# An antibody Fv against a DUF3562 protein

Our starting design is an antibody Fv that lays its heavy-chain CDR-H3 across a helical face of the target, a DUF3562 domain-containing protein from Mycobacteriaceae. All the structures and outcomes we discuss are determined computationally, not measured by experiment.

Target: MNDSTTGRGVGATERRLIEQLVDRLVDRFPGLDPVTVRWVVGEIHARYDGRPVREYIPLFVERHAFAELERLSATAETRAATA

Starting design: VH: QVQLVQSGAEVKKPGSSVKVSCKASGGNFSKLIIGWVRQAPGQGLEWVGSVYARNGNTNYARKFQGRVTITADKSSNIAYMELTSLRFEDTAVYYCAREDVRLIFSSPNHVILFLDVWGQGTTVTVSS VL: QSALTQPPSASGSPGQSVTISCTGTYNDVGFYSPVSWYQQHAGKVPKLMIFEDSERPSGVPDRFSGSKSGNTASLTVSGLQAEDEADYYCSSANFRLRIFVFGGGTKLTVL

The two are predicted to dock like this:
């Protein structure tokens, strides 16, 4: 895959799986801004840029993104309760 | 496909308030971010703010903080923008638009935010 | 005053190429979103023409292309046609501050 203008080394299947993951996480964390959810997923996914073996990347991204979004969701609830 | 239809034109006096509505159809309203953009006669586009319909969270341009309230009513699929303490310079066409956000697979940036579906606009005229 | 600077006008003859620039002056800490471009004919609603610096939505002719170099994004209209006469706006967002901005707009005239 040429990643100079499009792909970025990320195939169509990987993109679809990551997009599906984002949709699930937006639904799972309704108190978070959907821009924030996508940004978190994108930041975590970028840690795997340049990796030659990509088969398990969506699984790793899901685990890490879920943990971070749980943390952000708990923080948002605390701020709302003290406002 | 998502469609946005806005309320009709308003004529208001200085010091009063206006509340413009934006009815969404053809999609899942609770997943929408509805933004508001205005355009004074002969001028450019100016972003006012947005609301995430699911939870009601808003973001406002600094210029409008304190005078604008943007809300979303999930039961009717209508977003509202209310602007108070109207001045002559608030005369403009007010658009609602869907703020779509997509993941991008680019090292320096991870998301793109853009306005892909627009309402027809609501003309608000402030005159004495 | 806009944080994105565009020339107030641009012009070209049918069949030529015209490039409209959009230069960012963001001073906020955080990341900078890719640029989007909007076309607005007189009396009409704006229409998304380019997102993600260079991507075209379905239905936008391929003679509209976008690019970015450094702090400047560009919209190029090749094979200029009379219906391309419109105002063109760039836009971007700062996700850390959660703000969205438009450029001041460029009036494109087809001679």
């Amino acid at each position: 895959m040429n990643d100079s203008t499009t792909g970025r080394g990320v195939g169509a299947t990987e993109r679809r799986l990551i997009e599906q993951l984002v949709d699930r996480l937006v639904d799972r964390f309704p108190g978070l801004d959907p821009v924030t959810v996508r940004w978190v997923v994108g930041e975590i996914h970028a840690r795997y840029d340049g990796r030659p073996v990509r088969e398990y990347i969506p699984l790793f991204v899901e685990r890490h993104a879920f943990a971070e979004l749980e943390r952000l969701s708990a923080t948002a609830e605390t701020r709302a309760a003290t406002a | 496909q998502v469609q946005l239809v806005q309320s009709g034109a308003e004529v208001k006096k200085p010091g009063s308030s206006v509340k413009v509505s934006c009815k969404a159809s053809g999609g899942n309203f609770s997943k929408l971010i509805i933004g508001w953009v205005r355009q004074a006669p002969g001028q450019g586009l100016e972003w006012v703010g947005s609301v995430y319909a699911r939870n009601g969270n808003t973001n406002y341009a600094r210029k409008f903080q304190g005078r604008v309230t943007i809300t979303a009513d999930k039961s009717s699929n209508i977003a509202y923008m209310e602007l108070t303490s109207l001045r002559f310079e608030d005369t403009a066409v007010y658009y609602c638009a869907r703020e779509d956000v997509r993941l991008i697979f680019s090292s320096p940036n991870h998301v793109i935010l853009f306005l892909d579906v627009w309402g027809q606009g609501t003309t608000v005229t402030v005159s004495s | 005053q806009s944080a994105l600077t565009q020339p107030p006008s641009a012009s070209g003859s049918p069949g030529q190429s015209v490039t409209i620039s959009c230069t960012g002056t963001y001073n906020d800490v955080g990341f900078y979103s890719p640029v989007s471009w909007y076309q607005q004919h007189a009396g009409k609603v704006p229409k998304l023409m380019i997102f993600e610096d260079s991507e075209r939505p379905s239905g936008v002719p391929d003679r509209f292309s976008g690019s970015k170099s450094g702090n400047t994004a560009s919209l190029t209209v090749s094979g200029l046609q009379a219906e391309d006469e419109a105002d063109y706006y760039c836009s971007s967002a700062n996700f850390r501050l959660r703000i969205f901005v438009f450029g001041g707009g460029t009036k494109l005239t087809v001679l």

Numbering is sequential along each chain. In CDR-H3, heavy-chain Val101, His110 and Val111 cover the target's helix from Val35 to Glu43, while Phe105 reaches target Val10, Arg15, Ile18 and His45. Heavy-chain Ile33 and Tyr52 rest on target Pro34, Arg54 pairs with target Asp27, and Asn55 hydrogen-bonds to the backbone of a target loop. Light-chain Phe31 meets target Trp39, Phe95 meets Val35, and Arg98 forms a salt bridge with Asp33.

## The helical face and the loop beside it

Round 1 makes light-chain F95Y, in CDR-L3, and the modelled interaction gets stronger. Phenylalanine lies against target Val35, whereas tyrosine lies against Trp39, whose broad indole ring may be a better partner. This variant becomes the current lead.

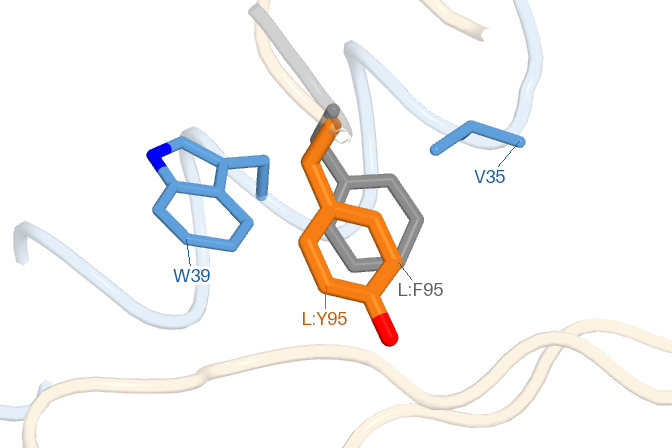
Light-chain F95Y near target Val35 and Trp39, with the old side chain gray, the new one orange and the target's residues blue. These views use one predicted model apiece and draw its polar contacts as dashes; the discussion ignores those that don't recur across predictions.

In round 2, heavy-chain L103F is strongly disfavored by the calculation. This CDR-H3 leucine only grazes target Ile18, Val22, Arg38 and Gly42, and the variant cannot be placed with confidence. A rigid ring may be too bulky between the helices.

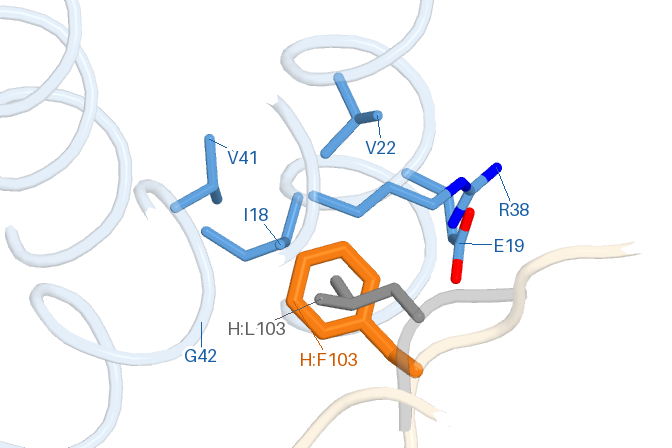
Heavy-chain L103F among target Ile18, Val22, Arg38 and Gly42.

Round 3 tries heavy-chain N59R in CDR-H2, and computed binding goes down sharply. The asparagine just brushes target Asp33, so a salt bridge looks plausible, yet no reliable pose emerges. Perhaps arginine competes with light-chain Arg98, already paired there.

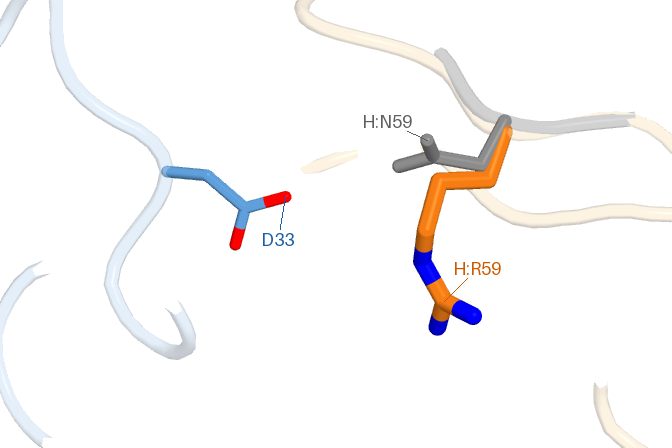
Heavy-chain N59R near target Asp33, with the variant laid onto the earlier pose.

With heavy-chain V101A in round 4, predicted affinity is much lower. Valine sits against target Val35 and Arg38, and with alanine the binding mode is uncertain. Valine's two methyl groups probably fill space that matters.

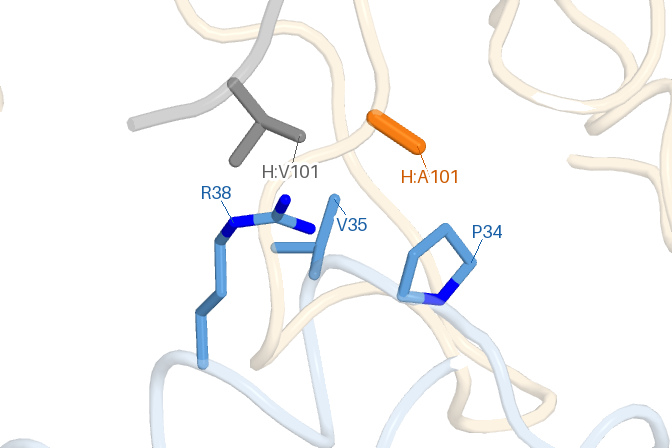
Heavy-chain V101A near target Val35 and Arg38, with the variant laid onto the earlier pose.

Round 5 brings heavy-chain I33Y, in CDR-H1, which is predicted to bind far more weakly. Tyrosine keeps the contact with target Pro34 and adds packing and a backbone hydrogen bond at Val35, while heavy-chain Asn57 gains a hydrogen bond to Asp33. These extra contacts do not explain the loss.

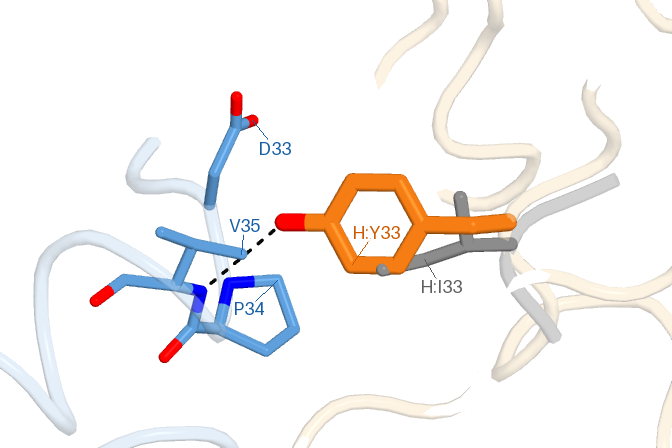
Heavy-chain I33Y beside target Asp33, Pro34 and Val35.

In round 6, heavy-chain P108I makes the modelled interaction weaker. Proline skims target Trp39, and isoleucine makes no lasting contact. Proline restricts the backbone, so it may help shape CDR-H3.

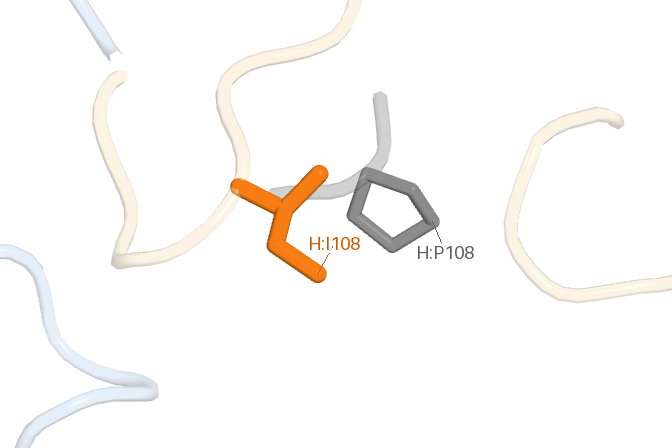
Heavy-chain P108I, with no target residue close enough to draw.

Round 7 tests light-chain R98L, and the calculation strongly disfavors it. In the current lead, this arginine lies against target Asp33 and Val35 and pairs with the aspartate's charge. Leucine cannot form that salt bridge, a likely reason why the variant finds no dependable pose.

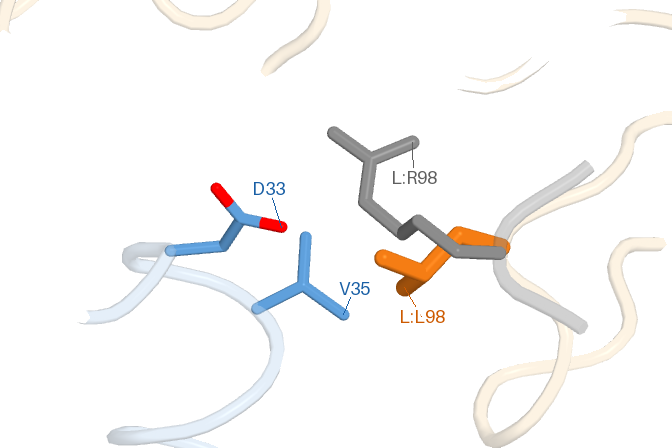
Light-chain R98L near target Asp33 and Val35.

For heavy-chain Y52V, in round 8, computed binding goes down steeply. The tyrosine covers target Pro34, and aromatic rings stack well on proline. Valine is presumably too short for the job, though the model is too uncertain to show it.

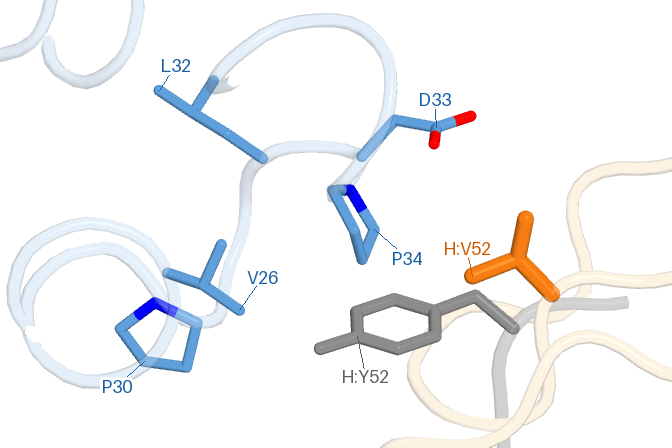
Heavy-chain Y52V near target Pro30, Asp33 and Pro34.

## CDR-H3 and the rim of the interface

Round 9 combines heavy-chain K31R and P108L with light-chain Y95F, and predicted affinity is far lower. Heavy-chain Lys31 and Pro108 lightly touch target Asp27 and Trp39, respectively, and the variant has no trustworthy pose. Undoing round 1 probably contributes, but we cannot divide up the loss.

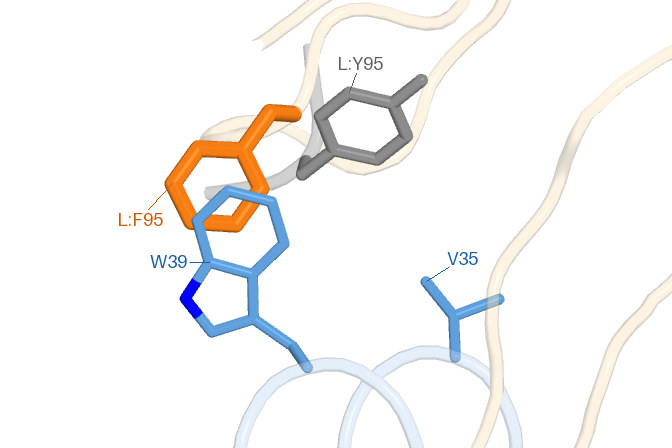
Light-chain Y95F near target Val35 and Trp39, with the variant laid onto the earlier pose.

Round 10 combines heavy-chain S107G and I112D with light-chain Y32S, and predicted affinity is higher. Ser107 only grazes target Asp49, the other two original residues have no steady contact, and neither do any of the replacements.

The changes appear elsewhere. Heavy-chain Leu103 now settles on target Arg38, heavy-chain Phe105 adds Glu19, and light-chain Tyr95 adds Val35. Heavy-chain His110 loses its hydrogen bond to the Gly42 backbone, and light-chain Arg98 loses packing on Asp33 while keeping the salt bridge. The loops may be seating differently, but no single substitution can take the credit. All three go forward in the current lead.

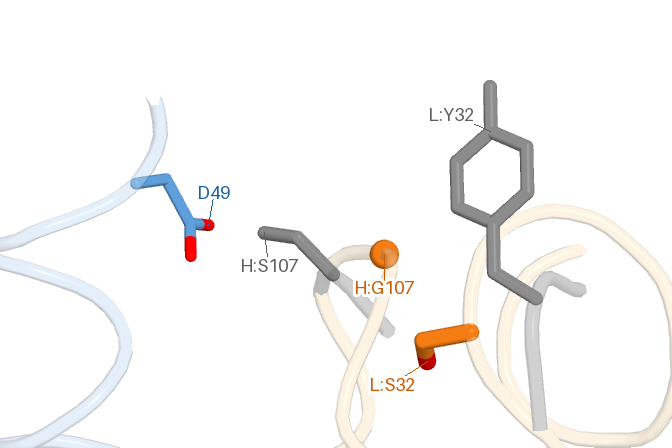
Heavy-chain S107G and light-chain Y32S, shown with target Asp49.

In round 11, light-chain R96K leaves computed binding about level. Neither side chain holds on to the target, and the charge is conserved. We keep the arginine.

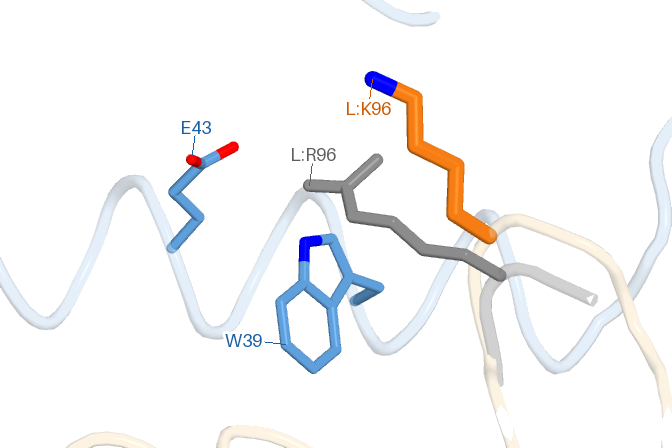
Light-chain R96K, shown with target Trp39 and Glu43.

Round 12 makes heavy-chain N57Y and N59T with light-chain Y95N, and the modelled interaction gets much weaker. Heavy-chain position 57 goes from brushing target Gly31 to packing on Asp33, position 59 loses its light touch on Asp33, and Asn55 loses its hydrogen bond to Gly31. Light-chain Asn95 keeps Trp39 but not Val35. Either a disturbed CDR-H2 or the smaller, polar residue at Trp39 could be responsible.

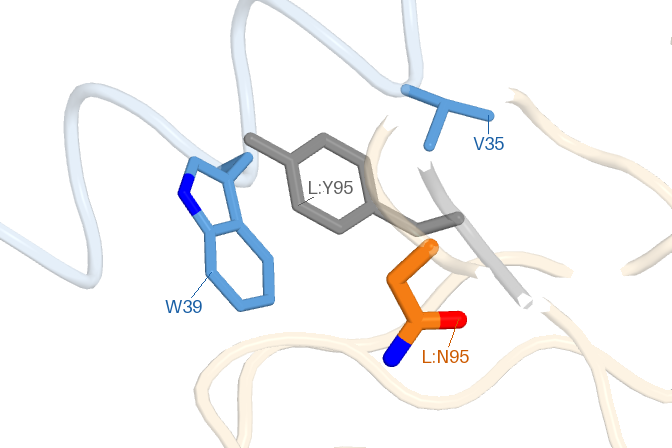
Light-chain Y95N near target Val35 and Trp39.

With light-chain E55K in round 13, predicted affinity is essentially unchanged, and the current lead stays. This CDR-L2 position makes no stable contact with either charge. Light-chain Tyr95 slips off target Val35, apparently at little cost.

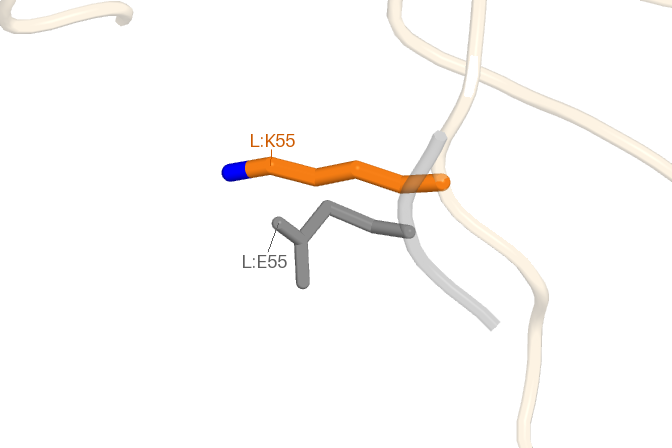
Light-chain E55K, with no target residue near enough to draw.

## Aromatic and charged contacts across the site

Round 14 brings heavy-chain L103G and F105G with light-chain Y95W, a set predicted to bind much more weakly. Gly105 gives up all of the phenylalanine's contacts, Gly103 barely reaches target Glu19 and Arg38, and Trp95 still covers Val35 and Trp39. The pose shifts and heavy-chain His110 comes off the helix, despite new contacts from heavy-chain Tyr52 and light-chain Arg98. Lost CDR-H3 packing is the likeliest cause, though it is not tested separately.

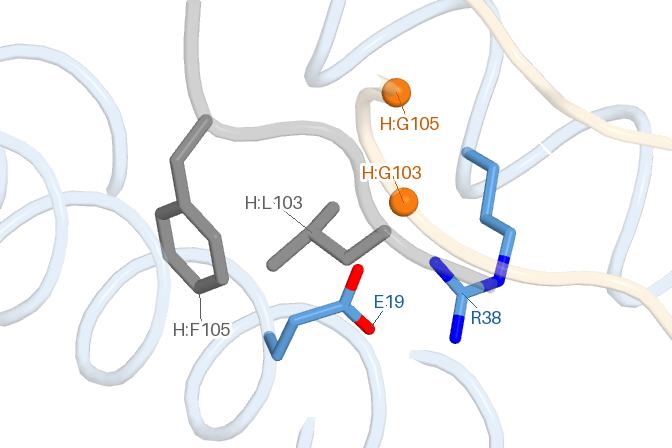
Heavy-chain F105G and L103G near target Glu19 and Arg38, with the old binder laid onto the new pose.

In round 15, heavy-chain R54K, N57F and P108S together are disfavored by the calculation. Lys54 keeps the salt bridge to target Asp27 but loses arginine's hydrogen bond to the Val26 backbone and its packing on Pro30. Ser108 leaves Trp39, and heavy-chain Asn55 loses its bond to Gly31. Phe57 spreads over target Gly31 to Pro34, but this and a few gains nearby seem not to compensate.

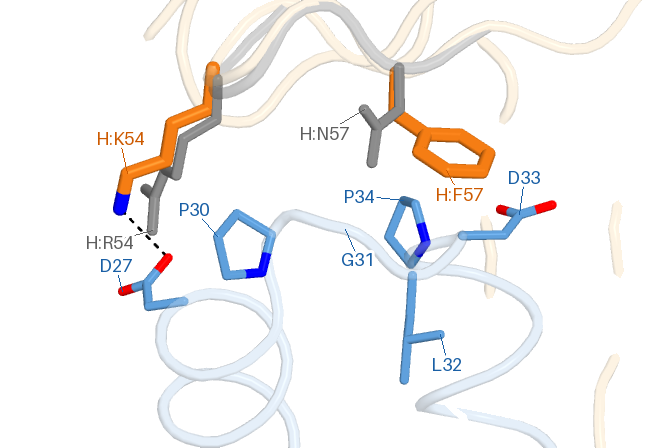
Heavy-chain N57F and R54K along target Asp27 and Pro30 to Pro34, with the old binder laid onto the new pose.

Round 16 makes heavy-chain F105W, H110F and V111D, and computed binding goes down a long way. All three original residues pack on the target, and the variant has no convincing pose. Aspartate may be costly where valine lies against target Arg38 and Trp39, but either larger ring could also fit poorly.

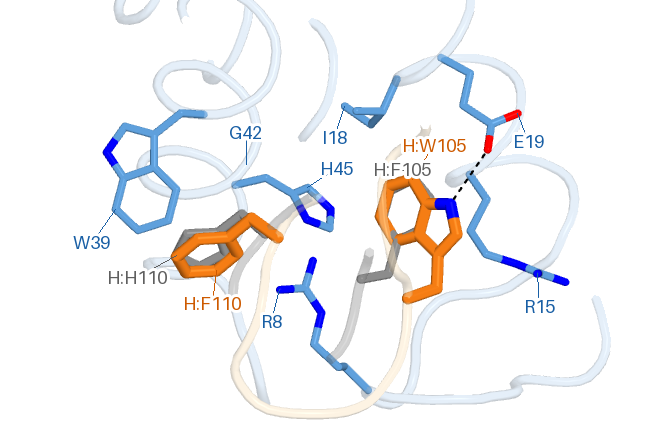
Heavy-chain F105W and H110F near target Arg15, Ile18, Trp39 and His45.

Round 17 joins heavy-chain Y52R to light-chain Y95K and R96Q, and predicted affinity is much lower. Arg52 trades target Pro34 for a salt bridge with Asp33, Lys95 keeps Trp39 but trades Val35 for a salt bridge with Glu43, and position 96 stays out of contact. The pose shifts, making some new contacts but pulling heavy-chain Ile33 off Pro34, Arg54 off Asp27 and Asn55 off Pro30. The new charge pairs seem a poor exchange for the original fit.

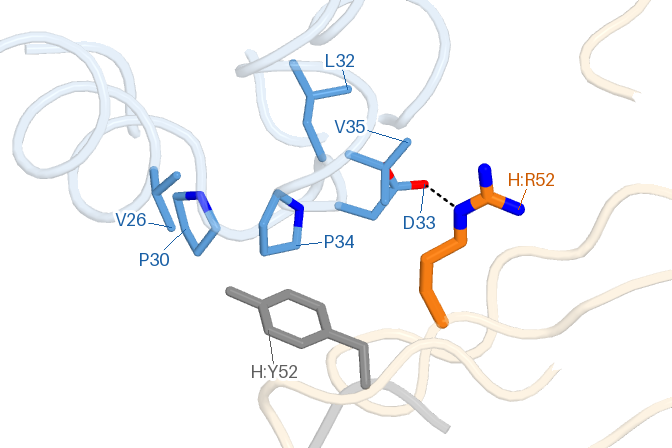
Heavy-chain Y52R near target Pro30, Asp33 and Pro34.

In round 18, light-chain Y95M leaves the modelled interaction about as strong as before. Methionine keeps target Trp39 and lets go of Val35, suggesting that a flexible hydrophobic side chain can stand in for the ring. The current lead retains tyrosine.

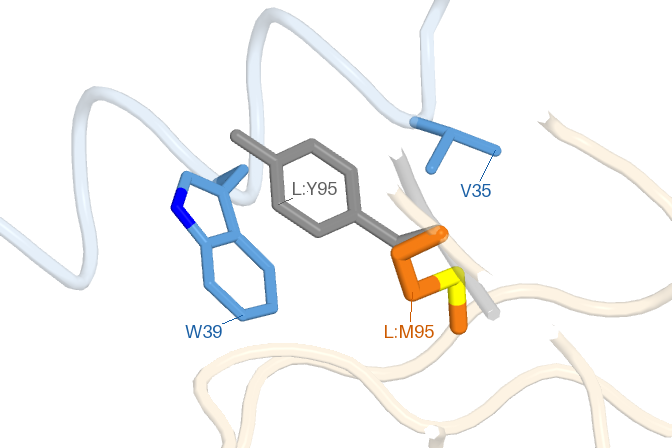
Light-chain Y95M beside target Val35 and Trp39.

## What this target asks of a binder

The best design comes from round 10, carrying light-chain F95Y and Y32S with heavy-chain S107G and I112D. It is predicted to bind far more tightly than the start, and its modelled interface is moderately confident.

Final design: VH: QVQLVQSGAEVKKPGSSVKVSCKASGGNFSKLIIGWVRQAPGQGLEWVGSVYARNGNTNYARKFQGRVTITADKSSNIAYMELTSLRFEDTAVYYCAREDVRLIFSGPNHVDLFLDVWGQGTTVTVSS VL: QSALTQPPSASGSPGQSVTISCTGTYNDVGFSSPVSWYQQHAGKVPKLMIFEDSERPSGVPDRFSGSKSGNTASLTVSGLQAEDEADYYCSSANYRLRIFVFGGGTKLTVL

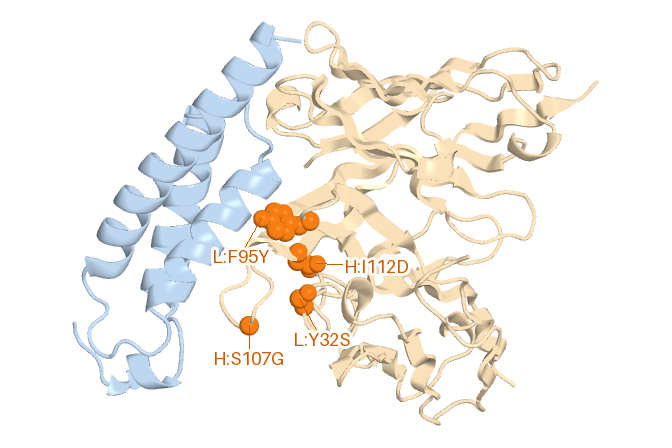
The final complex, with the target pale blue, the binder pale orange and side chains that differ from the start as orange spheres.

On the helices, the predictions favor close hydrophobic packing: heavy-chain valine over alanine at 101, leucine over phenylalanine at 103, and tyrosine or methionine at light-chain 95 against target Trp39. Heavy-chain Phe105, His110 and Val111 also carry this surface, though they were changed only in combinations. Proline is preferred to isoleucine at heavy-chain 108.

Around target Pro34, they favor heavy-chain Ile33 and the ring of Tyr52. They also favor keeping light-chain Arg98 at target Asp33 and, less certainly, heavy-chain Arg54 at Asp27 and Asn55 on the loop backbone. Heavy-chain Lys31 also pairs with Asp27 in the final model.

They argue against shrinking the packed side chains, putting larger rings at heavy-chain 33 or 103, and bringing another arginine toward target Asp33. Extra contacts alone do not ensure higher predicted affinity, and positions outside direct contact can still be worth exploring.